Design review of a nanobody against a Streptomyces ATP-binding cassette protein

The target was an ATP-binding cassette domain-containing protein from Streptomyces, possibly a single domain of it: FQAFNLLPTLTALENITLPMDIAGRKPDAEWLNRVVETVGLAGRLKHRPTELSGGQQQRVAVARALAARPEIIFGDEPTGNLDSR

The starting nanobody, numbered sequentially along its chain, was: QVQLVESGGGLVQAGGSLRLSCAVSGRISGIKMIGWFRQAPGKEREFVAGIFPRDGSLYVADSAKGRFTISRDNAKNSVYLQMDSLKPEDTALYYCAALRRPDDSSDSDDDTEDYWGQGTQVTVSS

This is the structural model for those sequences.
């Protein structure tokens, strides 16, 4: 895989949202929280890349790729809370 | 401990279709997300489509909206990406990826493991 292109002076969260910040778009807070939980970075959002393992840095890059909210395509239940029951 | 094997890539004319398959084996319990990413030469890896098993939700990137469909077959432990109306800009190496919570990490959400296939090349000619 290529280098992760994380900015060492930014936190994990700032790296995740950076493409949206540059584009002038605000991240959807509920989606962003779901992405962060999915990649397992909830306890690391304030850490900088030098404080993260290589695996955690890779997962920051995955979260960054997901953070620009894709179109949500659900079957009949469009909210995640109802499906988790 | 999860193995992902992609297949179905190839060369196709613009407007054509391909179906990518990802065979999943190993410790498949605890998968939090499984889906497809792609990387074109000189570009960052980008999300294409994914399944979140917890609530069964499906997500497709804006660049693939209306053209790509993600599905799975639980009996075959396989995930599929149906790609229709292909464009030259869809040319990329397509990776199946899974994010998994390890069996013995119930007390920490930060112990997610990521697994990646070797990738399958999709080339769309004009």
């Amino acid at each position: 895989f290529q280098a992760f292109n994380l900015l060492p002076t930014l936190t994990a969260l700032e790296n995740i949202t950076l493409p949206m910040d540059i584009a002038g778009r605000k991240p959807d807070a509920e989606w962003l929280n779901r992405v962060v939980e999915t990649v397992g970075l909830a306890g690391r959002l304030k850490h900088r890349p030098t404080e993260l393992s290589g695996g955690q840095q890779q997962r920051v890059a995955v979260a960054r790729a997901l953070a620009a909210r894709p179109e949500i395509i659900f079957g009949d239940e469009p909210t995640g809370n109802l499906d988790s029951r | 401990q999860v193995q992902l094997v992609e297949s179905g890539g190839g060369l196709v004319q613009a407007g054509g279709s391909l179906r990518l398959s990802c065979a999943v084996s190993g410790r498949i319990s605890g998968i939090k997300m499984i889906g497809w990413f792609r990387q074109a030469p000189g570009k960052e890896r980008e999300f294409v489509a994914g399944i979140f098993p917890r609530d069964g939700s499906l997500y497709v990137a804006d660049s693939a909206k209306g053209r790509f469909t993600i599905s799975r077959d639980n009996a075959k432990n396989s995930v599929y990406l149906q790609m229709d109306s292909l464009k030259p800009e869809d040319t990329a190496l397509y990776y199946c990826a899974a994010l998994r919570r390890p069996d013995d990490s119930s007390d920490s959400d930060d112990d997610t493991e990521d697994y990646w296939g070797q990738g399958t090349q999709v080339t769309v000619s004009s």

All structures and changes in binding described here were computed, not measured.

The first step changed S to A at position 105 of the binder, a CDR3 residue with no lasting target contact. Scored against the target, the variant showed about the same predicted affinity. The alanine also stayed clear of the interface, and the starting design remained the baseline.

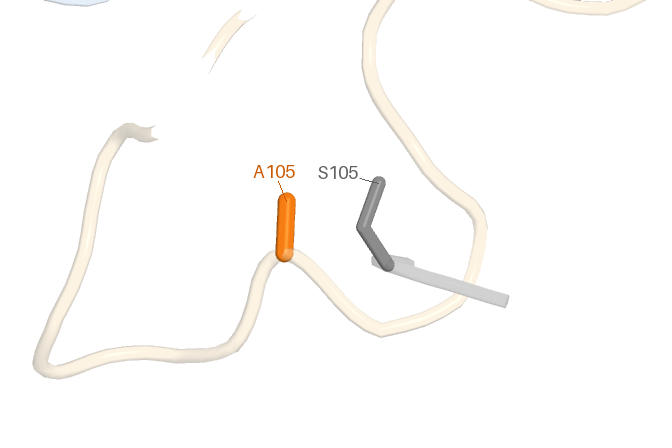
S to A at position 105, with no target residue near enough to draw; close-ups show the old side chain in gray, the new in orange and target residues in blue. Only one of the repeated predictions is pictured each time, with dashes for its possible hydrogen bonds; a bond that most other predictions lack is treated as absent in the text.

Next came D to S at position 55 in CDR2, where the aspartate formed a salt bridge with target R34. According to the prediction, this variant bound far worse than the baseline. It had no reliable docked position, which suggested that a short, neutral serine could not replace the charge pairing.

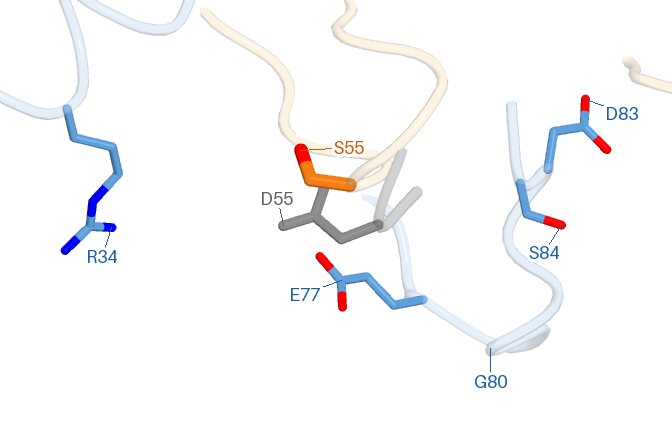
D to S at position 55, with target R34, E77, G80, D83 and S84.

The third step was K to L at position 32 in CDR1. The lysine lay against target T38 and hydrogen-bonded to the backbone of E37 and T38. The result was a large loss in predicted affinity, and the model could not place the variant with confidence. Leucine has no side-chain donor for backbone carbonyls, so a polar anchor was probably lost.

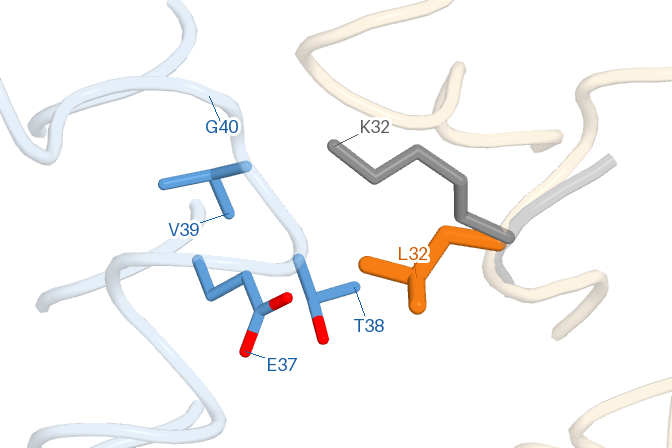
K to L at position 32, overlaid on the earlier pose, with target E37, T38, V39 and G40.

In CDR3, D to H at position 114 replaced a residue that hydrogen-bonded to target Q58 and rested against Q58 and R59. So edited, the binder was expected to bind less strongly. No dependable pose emerged, though the rigid, polar ring may have fitted poorly against this target helix.

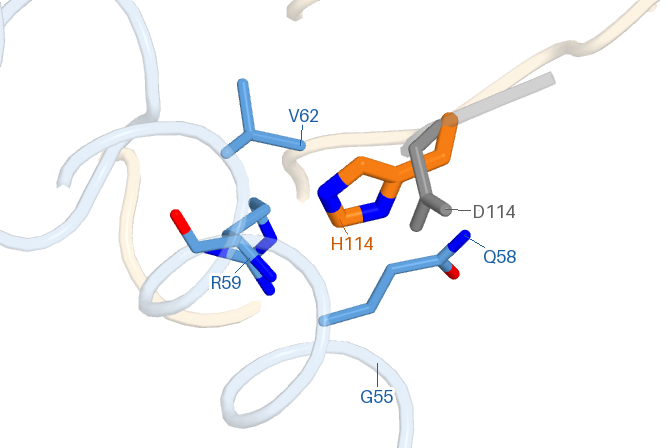
D to H at position 114, with target G55, Q58, R59 and V62.

D to H at position 109 altered a CDR3 residue that only grazed target G40. This was probably a neutral change for binding. The histidine brushed G40, L41 and A42, apparently too lightly to matter. The baseline was still the starting design.

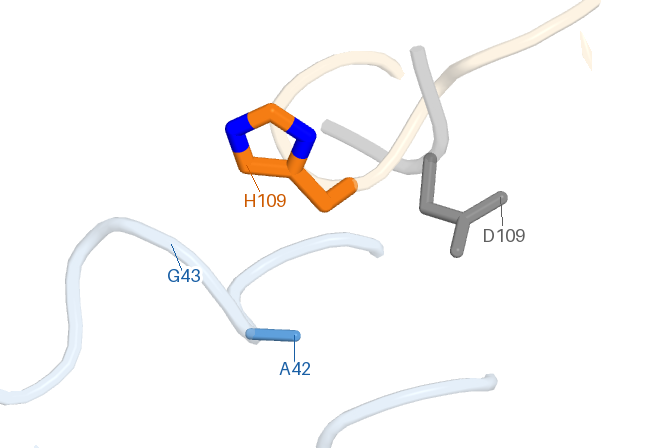
D to H at position 109, with target A42 and G43.

The sixth step was P to A at position 102, in CDR3 and without any persistent target contact. Scoring showed a gain in predicted affinity, and this became the baseline. The alanine made no contact either, but binder D107 and D109 now engaged target R44 in place of D110, and binder M33 reached target L66. Removing proline's backbone constraint may have let the loop settle differently.

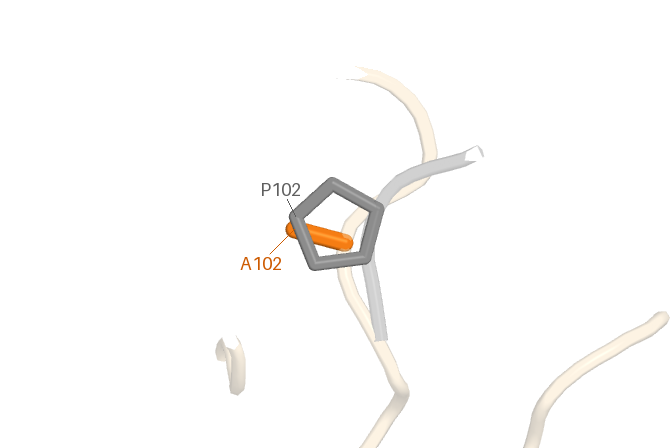
P to A at position 102, with no target residue near enough to draw.

Two CDR1 mutations followed together, S to N at position 29 and G to N at position 30. S29 skimmed target D83, and the backbone of G30 hydrogen-bonded to it. The prediction had this variant binding far worse than the baseline, with no trustworthy pose. The loop may have needed small residues here, but neither mutation was tested alone.

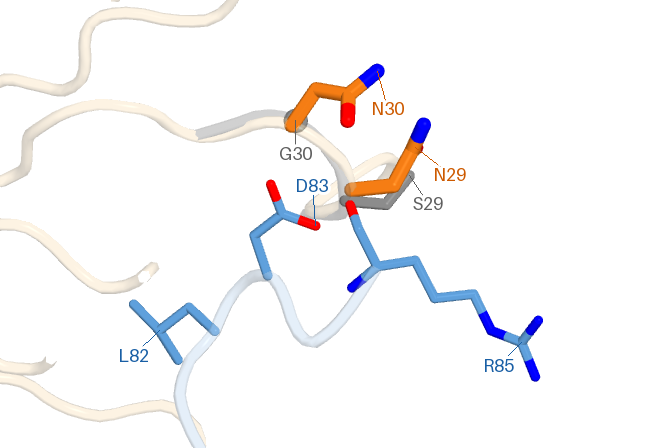
S to N at position 29 and G to N at position 30, overlaid on the earlier pose, with target L82, D83 and R85.

The next step paired I to R at position 28 in CDR1 with T to Y at position 112 in CDR3. I28 lightly touched target L82 and D83, while T112 sat against V39 and R59, with a backbone hydrogen bond to R59. Predicted affinity fell sharply, and the docking was uncertain. Tyrosine may have crowded the site, though the arginine could also have been responsible.

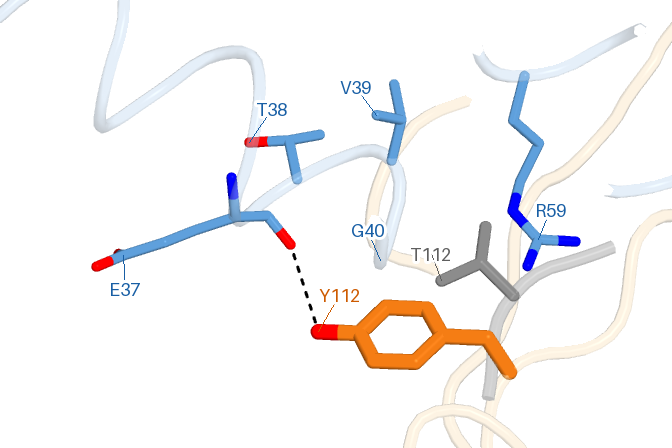
T to Y at position 112, with target E37, T38, V39, G40 and R59.

T to V at position 112 then tested that threonine's site by target V39 and R59 on its own. With this mutation, the binder was expected to hold the target less strongly. Valine kept the local contacts and added G40, but binder D107 and D109 ceded target R44 to D110, and binder F37 left target A65. Since the two side chains are similar in shape, the hydroxyl may have helped organize CDR3.

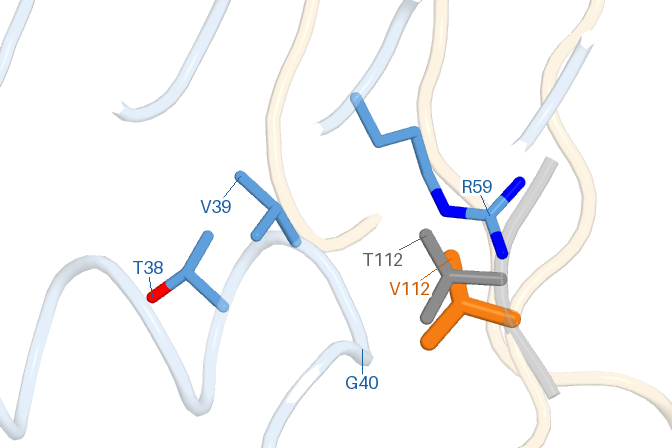
T to V at position 112, with target T38, V39, G40 and R59.

The tenth step was D to L at position 114, where the aspartate still lay against target Q58 and R59 and hydrogen-bonded to Q58. The variant was probably a better binder, and it became the baseline. In a shifted pose, leucine covered Q58, R59 and also V62, while binder W116 took up a hydrogen bond to Q58. A nonpolar side chain seemed to suit V62 and the aliphatic stems of its neighbors.

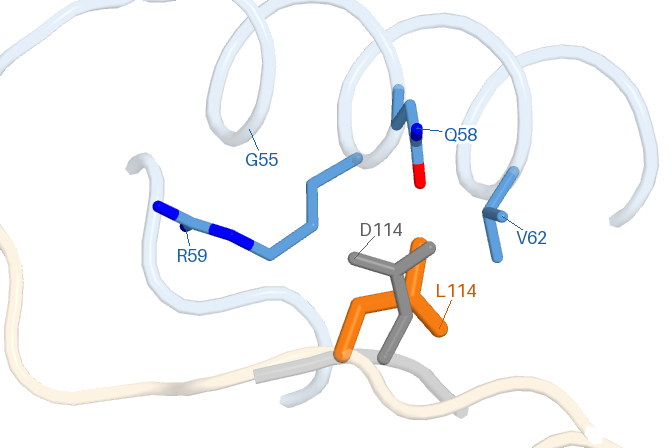
D to L at position 114, with target G55, Q58, R59 and V62.

T to W at position 112 followed, replacing a threonine that now touched target V39 and retained its backbone bond to R59. Scored against the target, the variant showed a large predicted loss in affinity. Tryptophan spread over T38, V39, G40 and R59, but the pose moved, the backbone bond disappeared, and binder K32 lost its hold on target E37 and T38. The bulky ring apparently gained surface at the expense of these anchors.

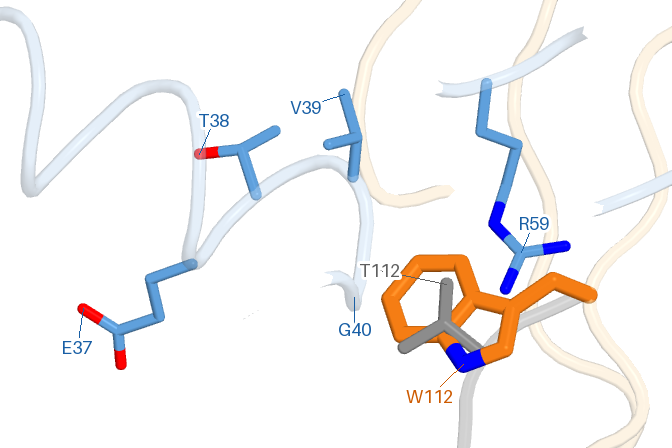
T to W at position 112, with target E37, T38, V39, G40 and R59.

The twelfth step combined M to F at position 33 in CDR1 with Y to W at position 59 in CDR2. M33 touched target L66, while Y59 lay against W31, P70 and I72 and hydrogen-bonded to R34. According to the prediction, the variant bound better than the baseline, and both mutations were carried forward. F33 rested on target T38, and W59 gave up the R34 bond but added R69 to its packing partners. The larger ring may have covered this mostly nonpolar patch better, although the step did not separate the two effects.

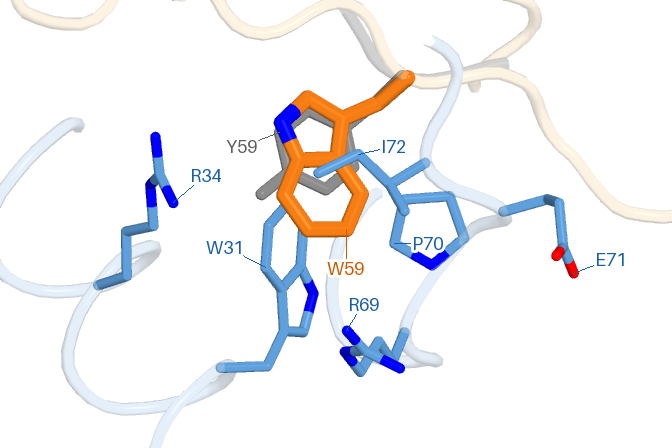
Y to W at position 59, with target W31, R34, R69, P70, E71 and I72.

Next was D to W at position 109, whose aspartate by then lay against target R44 in a salt bridge. Predicted affinity dropped steeply. Tryptophan touched A42 instead, and binder D107 also lost R44, which D110 picked up. Histidine had been tolerated here before the salt bridge formed, so the cost likely reflected the charge's newer role, the ring's bulk, or both.

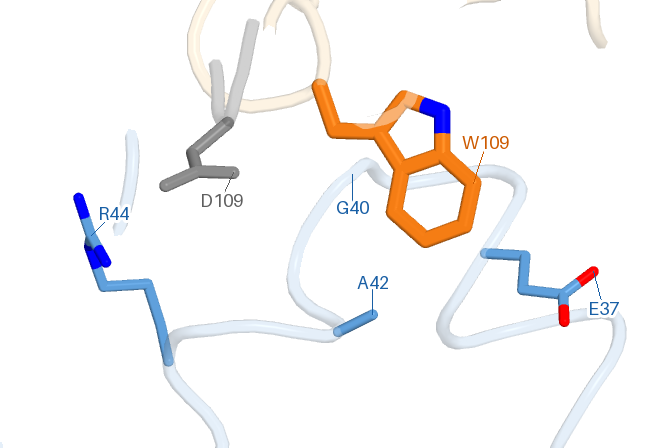
D to W at position 109, with target E37, G40, A42 and R44.

L to Q at position 114 changed the residue covering target Q58, R59 and V62. Edited this way, the binder was expected to bind much less strongly. Glutamine only brushed those residues and G55, and binder W116 lost contact with V62. With leucine outperforming aspartate, histidine and glutamine, this site appeared to favor nonpolar packing.

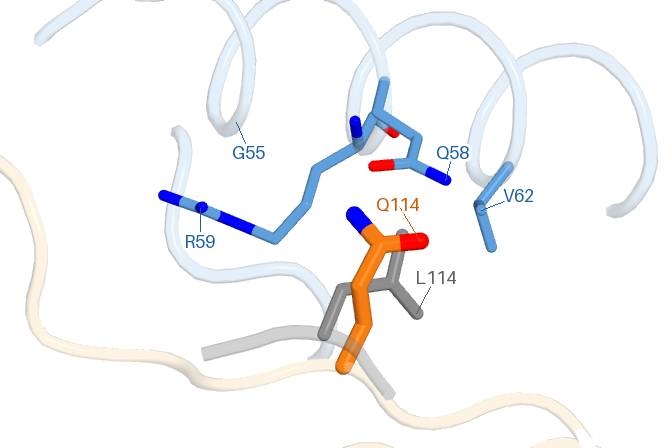
L to Q at position 114, with target G55, Q58, R59 and V62.

The following step made D to Y at position 110 and T to D at position 112. Both original residues engaged target R59, D110 through a salt bridge and T112 through packing and its backbone, and T112 also touched V39. This was probably a far worse binder, and no convincing pose was found. Losing the salt bridge or placing a charge beside V39 could each have contributed.

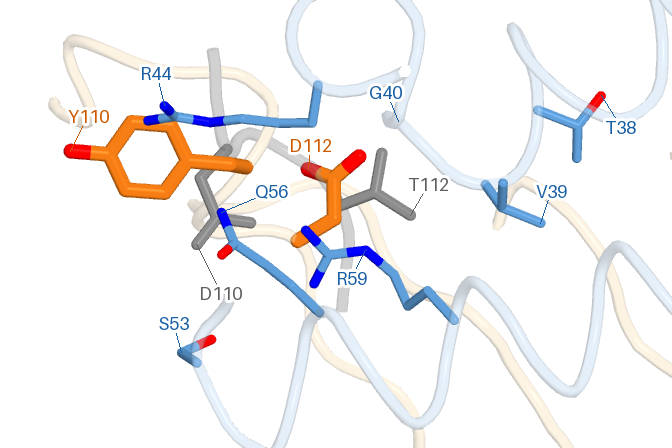
D to Y at position 110 and T to D at position 112, with target T38, V39, G40, R44, S53, Q56 and R59.

F to L at position 33 replaced the ring resting on target T38. Scoring showed essentially no change in predicted affinity, and the baseline kept F33. Leucine also reached T38, though binder L99 lost that residue and D107 lost target R44. An aromatic ring seemed unnecessary here, hinting that W59 mattered more in the earlier pair.

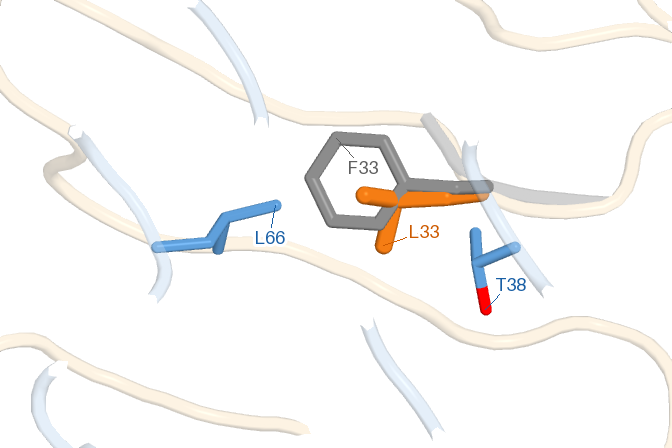
F to L at position 33, with target T38 and L66.

The best design came from the twelfth step and carried M to F at position 33, Y to W at position 59, P to A at position 102 and D to L at position 114. It had a confidently modelled interface and was predicted to bind far better than the start: QVQLVESGGGLVQAGGSLRLSCAVSGRISGIKFIGWFRQAPGKEREFVAGIFPRDGSLWVADSAKGRFTISRDNAKNSVYLQMDSLKPEDTALYYCAALRRADDSSDSDDDTELYWGQGTQVTVSS

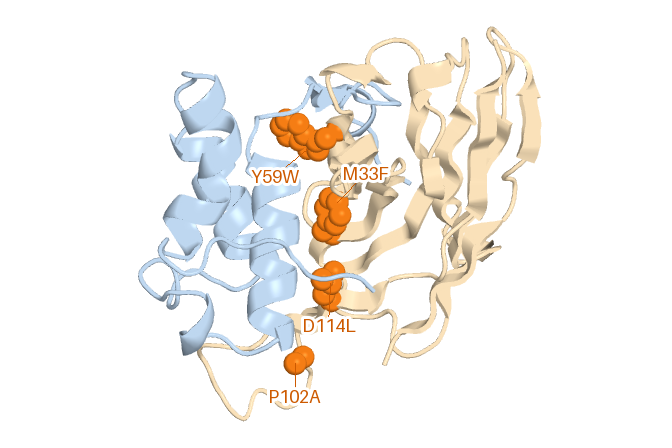
The final complex, with the target in pale blue, the binder in pale orange and the side chains that differ from the start as orange spheres.

Overall, the predictions favored nonpolar packing held in place by polar anchors. On the binder, that meant leucine at 114 against target Q58, R59 and V62, a large aromatic at 59 over target W31, R69, P70 and I72, and phenylalanine or leucine at 33 beside target T38. The anchors were K32 at the backbone of target E37 and T38, D55 opposite target R34, and T112 by target V39 and R59. Acidic residues at 107, 109 and 110 met target R44 and R59, in an arrangement that appeared once alanine replaced proline at 102. Binder F37, F47 and W116 covered the target surface around V62, L66 and P70, and the backbone of binder L58 and V60 paired with target I73 and E71, though none of these positions was varied.

The predictions argued against removing the charges at 32 and 55, putting a polar residue at 114, or placing tryptophan at 109. Every replacement of T112 fared worse, including the similarly sized valine, and enlarging 29 and 30 together was also disfavored. Extra contact did not compensate when it came with the loss of an anchor.